A nanobody against a Treponema ArsR/SmtB family transcription factor

The nanobody covered a patch of this Treponema ArsR/SmtB family transcription factor where helices meet loops, with small nonpolar side chains lying beside charged ones and exposed backbone. All structures and binding effects described here were computed, and only experiments could confirm them.

The target sequence was: MSLENAATLIVHPGKELEKLNALASAPRIAILSLLKNKDLNINEIASRLDLPRSSAATNVAILEEAGLVHVEYKRAKKGLQKRCSLAFEKILIEF

The starting nanobody, numbered sequentially rather than by an antibody scheme, was: QVQLVESGGGLVQAGDSLRLSCAASGRIPGLTALGWFRQAPGKERERVASINILADSTDYADSVKGRFTISRDNAKRTLYLQMNTLKPEDTAVYYCAARAFGGRTYWGQGTQVTVSS

Modelled complex:
């Protein structure tokens, strides 16, 4: 059994293909890396990576659906902002 | 298609300051790192300063620490290098570089900085 800490997400390839598909994308890997130890909204992600806002939003939605990104709505100056953060510290792929 | 264009180089005296700018002609989708490099005659190109966009960190060559400052304006798609207390050994062609998804690196054409004593 894993000796990893409690923040490790264990992925079984045959059962969790959606998580693997979500990881198989350079923009999504970059978004996950950007979110290490911080949270950001969609505009901040897009601005840092020089992505169209729609592209950042689509990729975050894919990561959220796969359970890799946690999304929380927070009240801000212009209404609710979608704050994005990692749902894990490490990923372990177990065959 | 997208070009990086450096400006702000020139001839200055030791002790002077210069500010280099690097403007992108358009979007570089998926920026992960930005940097300034330099190449003096007969030497290999060397990293001067870099921003790791993903790690939100900066790094400097030992020879320029405390004298040079790298910064970025995301809205203007412009990278800067503030160079203070210039020395003759800083004489080089300075190149702006951008790294994007998949490891692709974009380079500018370079701007000459010459520091005389």
């Amino acid at each position: 059994m894993s000796l990893e800490n409690a923040a490790t997400l264990i992925v079984h390839p045959g059962k969790e293909l959606e998580k693997l598909n979500a990881l198989a994308s350079a923009p999504r890997i970059a978004i996950l890396s950007l979110l290490k130890n911080k949270d950001l909204n969609i505009n901040e992600i897009a601005s840092r990576l020089d992505l169209p806002r729609s592209s950042a939003a689509t990729n975050v939605a894919i990561l959220e659906e796969a359970g890799l990104v946690h999304v929380e709505y927070k009240r801000a100056k212009k209404g609710l902002q979608k704050r994005c953060s990692l749902a894990f510290e490490k990923i372990l792929i177990e065959f | 298609q997208v070009q990086l264009v450096e400006s702000g180089g020139g001839l200055v005296q030791a002790g002077d300051s210069l500010r280099l700018s690097c403007a992108a002609s358009g979007r570089i989708p998926g920026l992960t790192a930005l940097g300034w490099f330099r190449q003096a005659p007969g030497k290999e190109r060397e990293r001067v300063a870099s921003i790791n966009i993903l790690a939100d960190s900066t790094d400097y060559a030992d020879s320029v620490k405390g004298r040079f400052t790298i910064s970025r304006d995301n809205a203007k798609r412009t990278l800067y290098l503030q160079m203070n207390t210039l020395k003759p050994e800083d004489t080089a062609v300075y190149y702006c570089a951008a790294r994007a998804f998949g490891g692709r690196t974009y380079w500018g054409q370079g701007t000459q900085v010459t520091v005389s004593s």

On the target, the helices contributed Ala26, Pro27, Ala30, Ser33, Leu34, Ser47, Arg48 and Leu49, and the loops Lys38, Asp50, Leu51 and Pro52. The nanobody's CDR1 ran along target Leu49 to Pro52, with Arg27 forming a salt bridge to Asp50. In CDR2, Leu54 rested on target Ala30 and Ser33, and Asp56 paired with Arg48. Phe101 of CDR3 covered target Ala26, Pro27 and Ala30. From the framework, Arg72, Asn74 and Arg77 reached target Arg48, Ser47 and Asp50, respectively. Each round was compared with the baseline, the best design up to that point.

Round 1 introduced I28L and P29A in CDR1, and the modelled interaction became much weaker. The backbone of Ile28 had hydrogen-bonded to target Asp50, while Pro29 only brushed Leu49 to Leu51. The variant could not be placed reliably on the target, so there were no new contacts to compare, and the starting design remained the baseline.

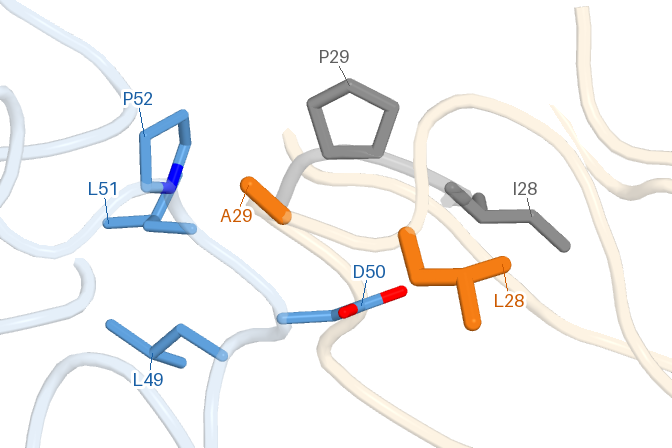
I28L and P29A laid onto the earlier pose near target Leu49 to Pro52, with old side chains gray, new ones orange and target residues blue. Each close-up shows one of several predicted models, with close polar atoms joined by dashes; some don't hold up in repeat predictions, and the text doesn't count them.

Round 2 combined I28K and L31Y in CDR1 with G103N in CDR3, which made the modelled interaction much stronger. Lys28 lay across target Asp50, Leu51 and Pro52, where Ile28 had offered a backbone hydrogen bond. Tyr31 kept the leucine's backbone bond to Leu49 and its packing on Asp50, and position 103 had no lasting contact before or after. Binder Gly30 gained a backbone bond to Asp50, while Arg27 lost its hold on Asp50 and Leu51. Lysine plausibly suits this spot, since its chain can pack while carrying a positive charge near an acidic residue, but this round could not apportion the credit. All three mutations entered the baseline.

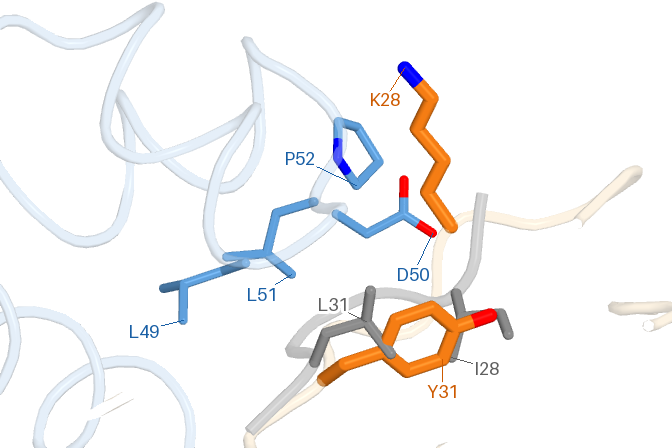
I28K and L31Y beside target Leu49 to Pro52, with the old binder laid onto the new pose.

With P29M and G30K in CDR1 and I53F in CDR2, round 3 weakened the modelled interaction sharply. Pro29 and Ile53 had only grazed the target, whereas Gly30 had been bonded backbone to backbone with Asp50. No dependable pose emerged. A lysine might not fit where glycine came so close, though either of the other mutations could have contributed. None was kept.

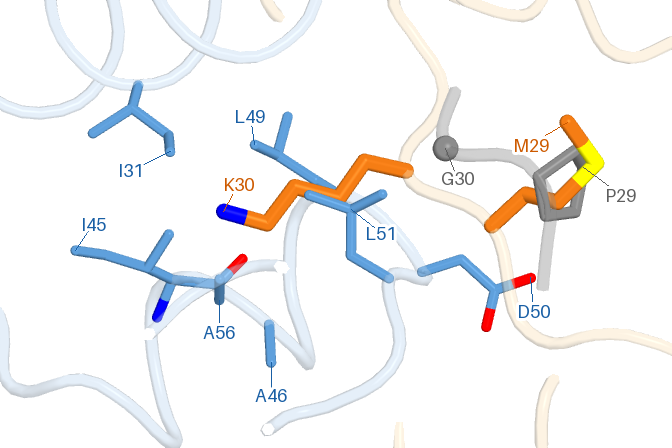
G30K and P29M laid onto the earlier pose, near target residues including Leu49, Asp50 and Leu51.

In round 4, Y31F in CDR1 and F101I in CDR3 gave a stronger modelled interaction. Phe31 preserved the tyrosine's contacts with target Leu49 and Asp50, and Ile101 covered Ala26, Pro27, Ala30 and Leu51 just as phenylalanine had. The contacts therefore did not explain the gain, although they showed that neither the hydroxyl at 31 nor a ring at 101 was needed to make them. Both mutations were carried forward.

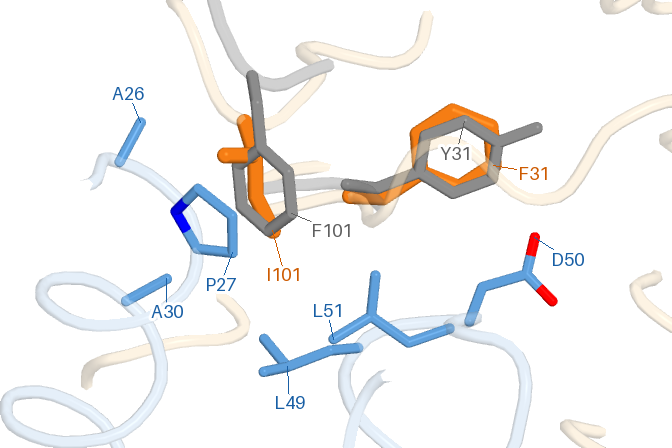
F101I and Y31F with target Ala26, Pro27, Ala30 and Leu49 to Leu51.

Round 5 tried K28W, D56W and I101V, one in each CDR, and the modelled interaction was far weaker. Trp28 packed on and hydrogen-bonded to target Asp50 but gave up Leu51 and Pro52. Trp56 traded the salt bridge with Arg48 for packing on Leu34, Lys38, Leu40 and Arg48 and a bond to the Leu34 backbone. The shorter Val101 no longer reached Ala30 or Leu51. Binder Ile53 engaged Arg48, but Arg72 also came close to that like charge. The new contacts apparently did not repay the losses, and the baseline stood.

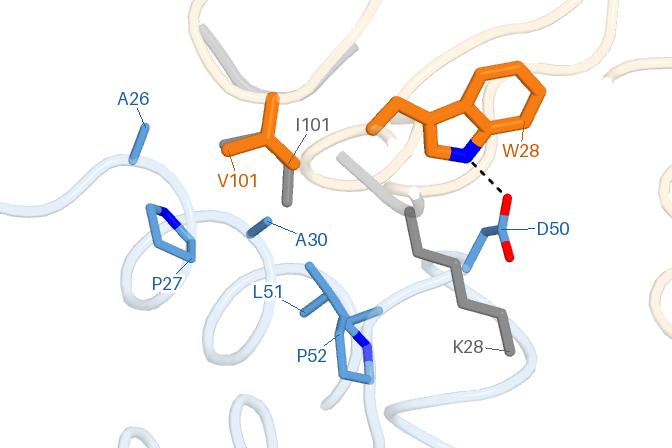
I101V and K28W with target Ala26, Pro27, Ala30 and Asp50 to Pro52.

After K28F and G30L in CDR1 and L54G in CDR2, in round 6, the modelled interaction was much weaker. Together they removed the lysine lying on target Asp50 to Pro52, the glycine bonded to Asp50, and the leucine side chain covering Ala30 and Ser33. The variant had no trustworthy placement, and any of these changes could have been responsible. It was set aside.

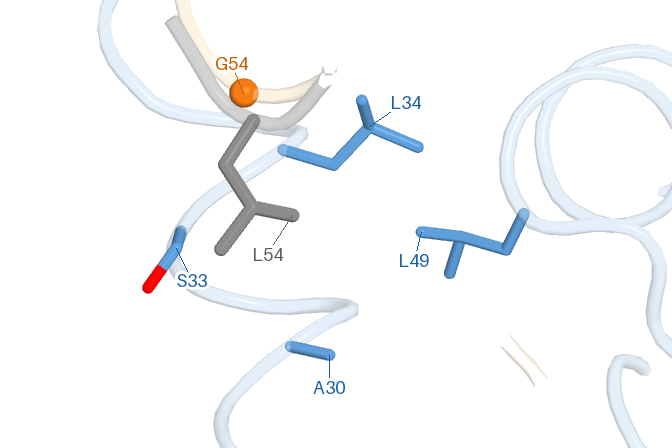
L54G laid onto the earlier pose beside target Ala30, Ser33, Leu34 and Leu49.

Round 7 made the single CDR3 mutation G102S and left the modelled interaction essentially unchanged. Gly102 had just skimmed target Ala26, and Ser102 found no persistent partner, as might be expected at the rim of an interface. The baseline kept its glycine.

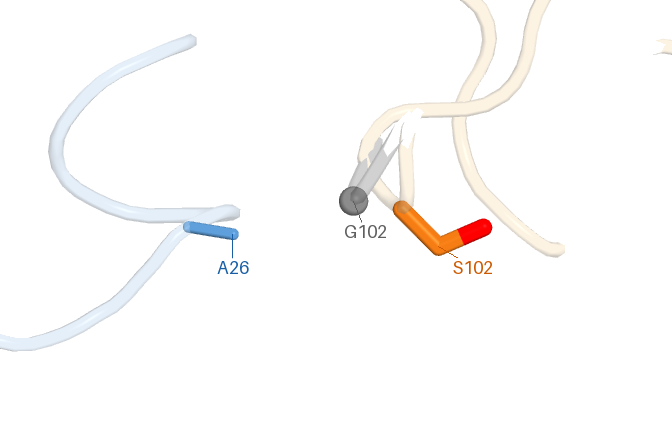
G102S near target Ala26.

L54F, alone in CDR2 in round 8, made the modelled interaction weaker. Phe54 retained the leucine's packing on target Ala30 and Ser33, extended to Leu34 and Leu49, and made a backbone hydrogen bond to Lys38. The wider contact did not account for the result. Perhaps the rigid ring sat less comfortably against this helix than leucine, which was retained.

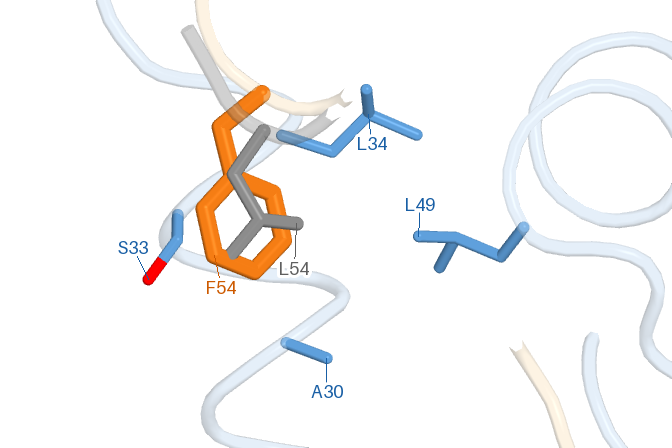
L54F with target Ala30, Ser33, Leu34 and Leu49.

Round 9 changed CDR1 with K28R, G30V and T32E, and the modelled interaction weakened greatly. Arg28 formed a salt bridge and a hydrogen bond with target Asp50 but did not cover Leu51 or Pro52. Val30 packed on Pro27 in place of the glycine's backbone bond to Asp50, and Glu32 lost the threonine's faint contact with Ala30. Although unchanged, binder Phe31 let go of both Leu49 and Asp50, and Arg72 approached the like-charged Arg48. This suggested that CDR1 had slipped from its backbone pairing, at a cost the salt bridge could not offset. The baseline stayed.

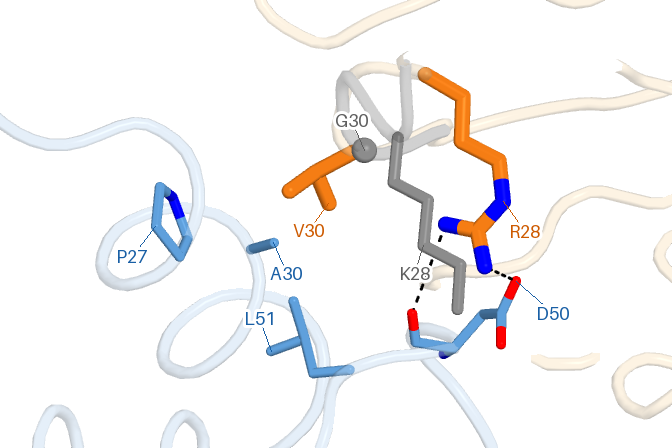
K28R and G30V with target Pro27, Ala30, Asp50 and Leu51, the old binder laid onto the new pose.

In round 10, K28Y and F31T in CDR1 came with L54I in CDR2, and the modelled interaction was weaker. Tyr28 packed only on target Asp50, without the lysine's reach to Leu51 and Pro52. The small Thr31 kept the backbone bond to Leu49 but stopped packing on Asp50, and Ile54 shifted from Ala30 and Ser33 to Ser33 and Leu34. Binder Ile53 gained a backbone bond to Arg48, but the Gly30 bond to Asp50, the Asp56 salt bridge and the packing of Asn74 on Ser47 disappeared. With losses so scattered, no single mutation could be blamed, and none was adopted.

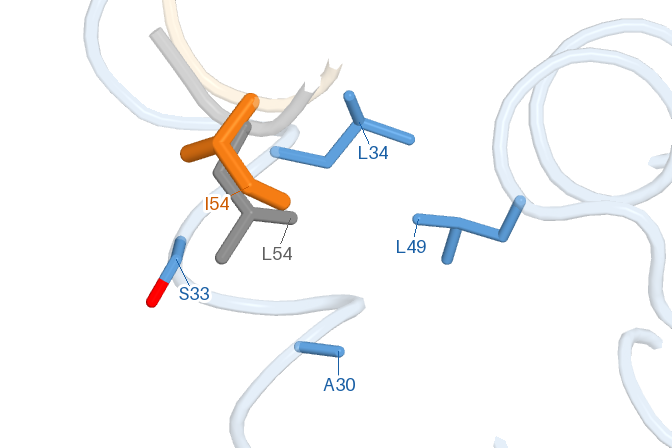
L54I with target Ala30, Ser33, Leu34 and Leu49.

Round 11 paired G30S with F31L in CDR1, and the modelled interaction came out far weaker. The original residues had made the backbone bonds to target Asp50 and Leu49, and the variant's position on the target was left uncertain. Leucine at 31 had bonded to Leu49 in the starting design, so suspicion fell more on the serine, without proof. The baseline was unchanged.

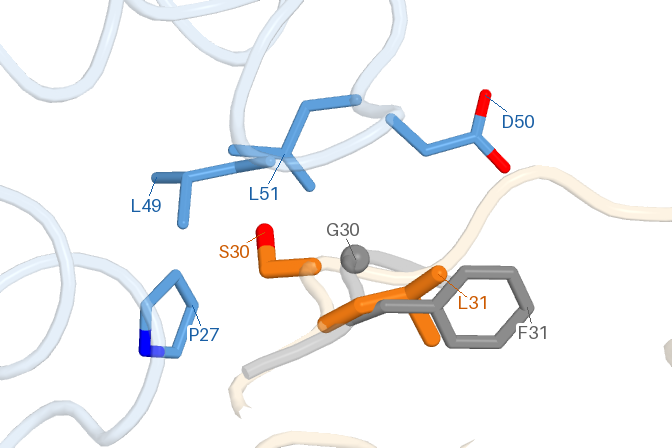
F31L and G30S laid onto the earlier pose near target Pro27 and Leu49 to Leu51.

For round 12, I53W was made alone in CDR2, and it greatly weakened the modelled interaction. Ile53 had lightly touched target Leu34, Arg48 and Leu49. Trp53 packed on Arg48, but binder Leu54 lost Ser33 and Asp56 lost its salt bridge to Arg48. The bulky indole seemed to win its own contact at its neighbours' expense, and isoleucine stayed.

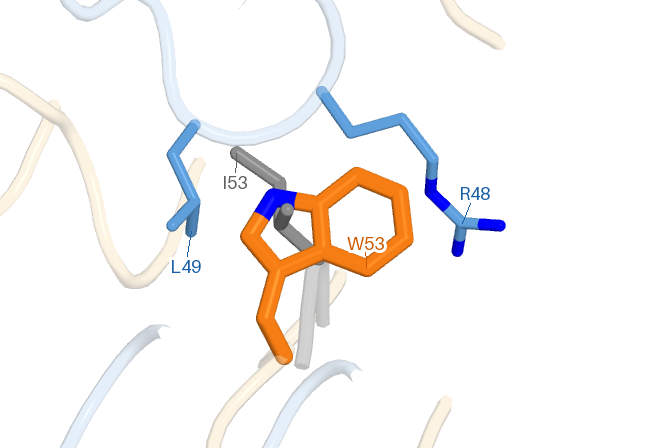
I53W beside target Arg48 and Leu49.

Round 13 brought G30Y and T32D into CDR1, with a much weaker modelled interaction as the result. Gly30 had bonded to the backbone of target Asp50, and Thr32 had been at the fringe of Ala30. The model offered no credible arrangement for the variant. A large ring at the close approach to Asp50 was a plausible cause, though the added negative charge could also have mattered. Neither mutation was kept.

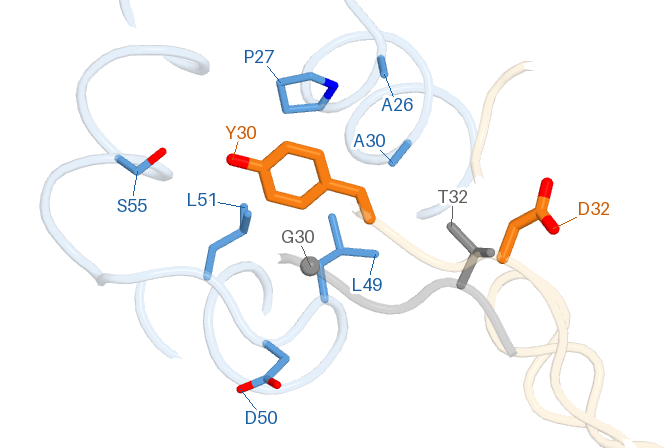
G30Y and T32D near target residues including Pro27, Ala30, Leu49 and Asp50.

In round 14, the CDR1 mutation P29I on its own strengthened the modelled interaction. Like the proline, Ile29 made only glancing contact with target Asp50 and Leu51, so direct packing did not explain the gain. Isoleucine may have let the loop settle better between Lys28 and Gly30. Simply removing proline was no guarantee, since the alanine and methionine variants had fared poorly, albeit alongside other mutations. Ile29 joined the baseline.

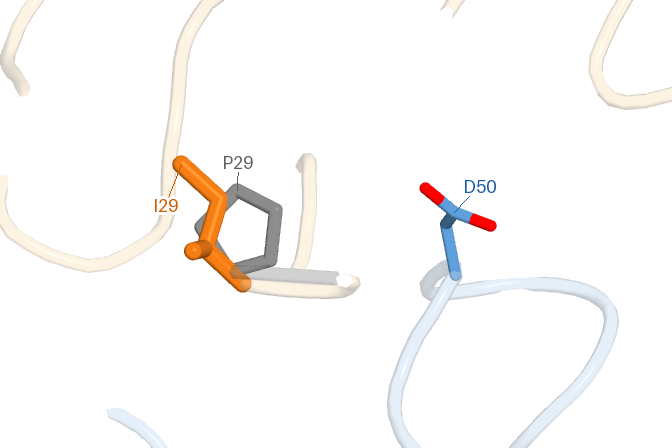
P29I near target Asp50.

Round 15 returned a CDR1 position to its starting residue with K28I, and the modelled interaction became far weaker. Ile28 packed on target Asp50, Leu51 and Pro52 as lysine had, and binder Asn74 gained a hydrogen bond to Ser47. The contacts thus gave no reason for the loss. Lysine's charge near Asp50 may have mattered even without a salt bridge, as may its flexibility. It was retained.

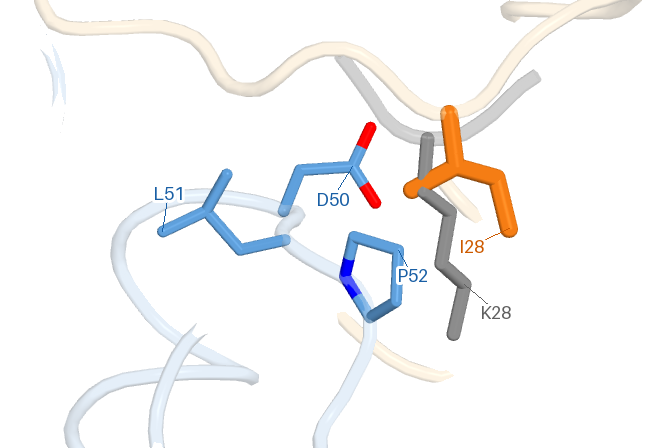
K28I with target Asp50, Leu51 and Pro52.

Round 16 tested K28W by itself, which weakened the modelled interaction by a wide margin. Trp28 also covered target Asp50, Leu51 and Pro52, so a neutral side chain again touched the same residues without replacing what lysine supplied. The baseline kept Lys28.

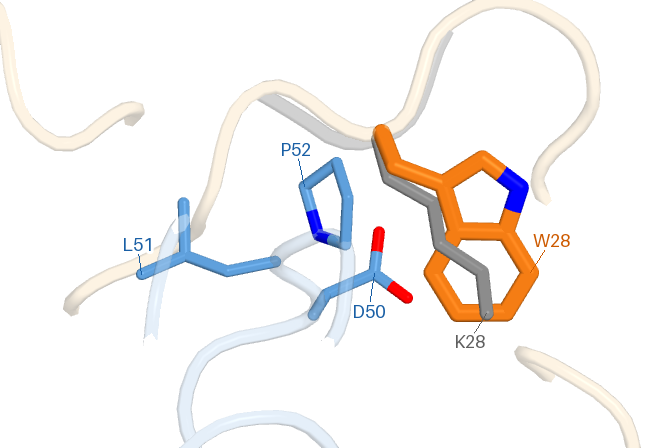
K28W with target Asp50, Leu51 and Pro52.

The best design overall was the one from round 14, carrying I28K, P29I, L31F, F101I and G103N. Its modelled interaction was much stronger than that of the starting nanobody, and its interface was predicted with confidence.

Its sequence was: QVQLVESGGGLVQAGDSLRLSCAASGRKIGFTALGWFRQAPGKERERVASINILADSTDYADSVKGRFTISRDNAKRTLYLQMNTLKPEDTAVYYCAARAIGNRTYWGQGTQVTVSS

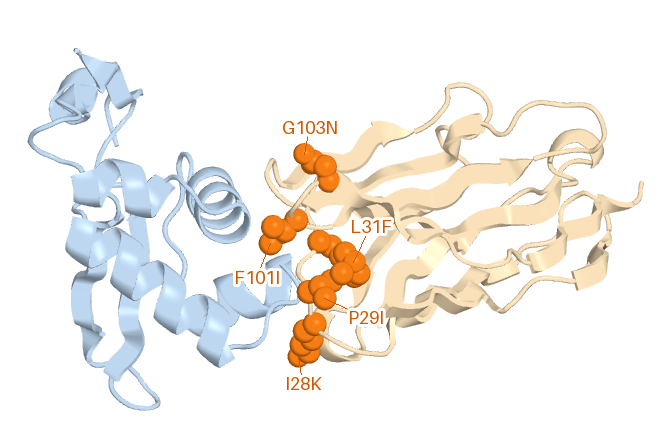
The whole final complex, with the target pale blue, the binder pale orange and side chains that differ from the start shown as orange spheres.

For this target, the predictions favored a CDR1 laid closely along Leu49 to Pro52, with binder Gly30 and Phe31 bonding to the backbone of Asp50 and Leu49 and the phenylalanine packing on Asp50. Position 28 called for lysine's flexible, positively charged chain across Asp50 to Pro52, and position 29 did better with isoleucine than proline. On the helical side, medium aliphatic side chains served well, with Leu54 on target Ala30 and Ser33 and Ile101 on Ala26, Pro27, Ala30 and Leu51. Framework Arg72, Asn74 and Arg77 completed the interface at the Arg48 backbone, Ser47 and Asp50.

The predictions argued against isoleucine or tryptophan at binder position 28, tryptophan at 53 and phenylalanine at 54, each tested alone. Every variant that replaced Gly30 also had a much weaker modelled interaction, although each carried other mutations. Extra contacts were a poor guide, and the predictions favored preserving the close backbone pairing over adding large rings to cover more surface.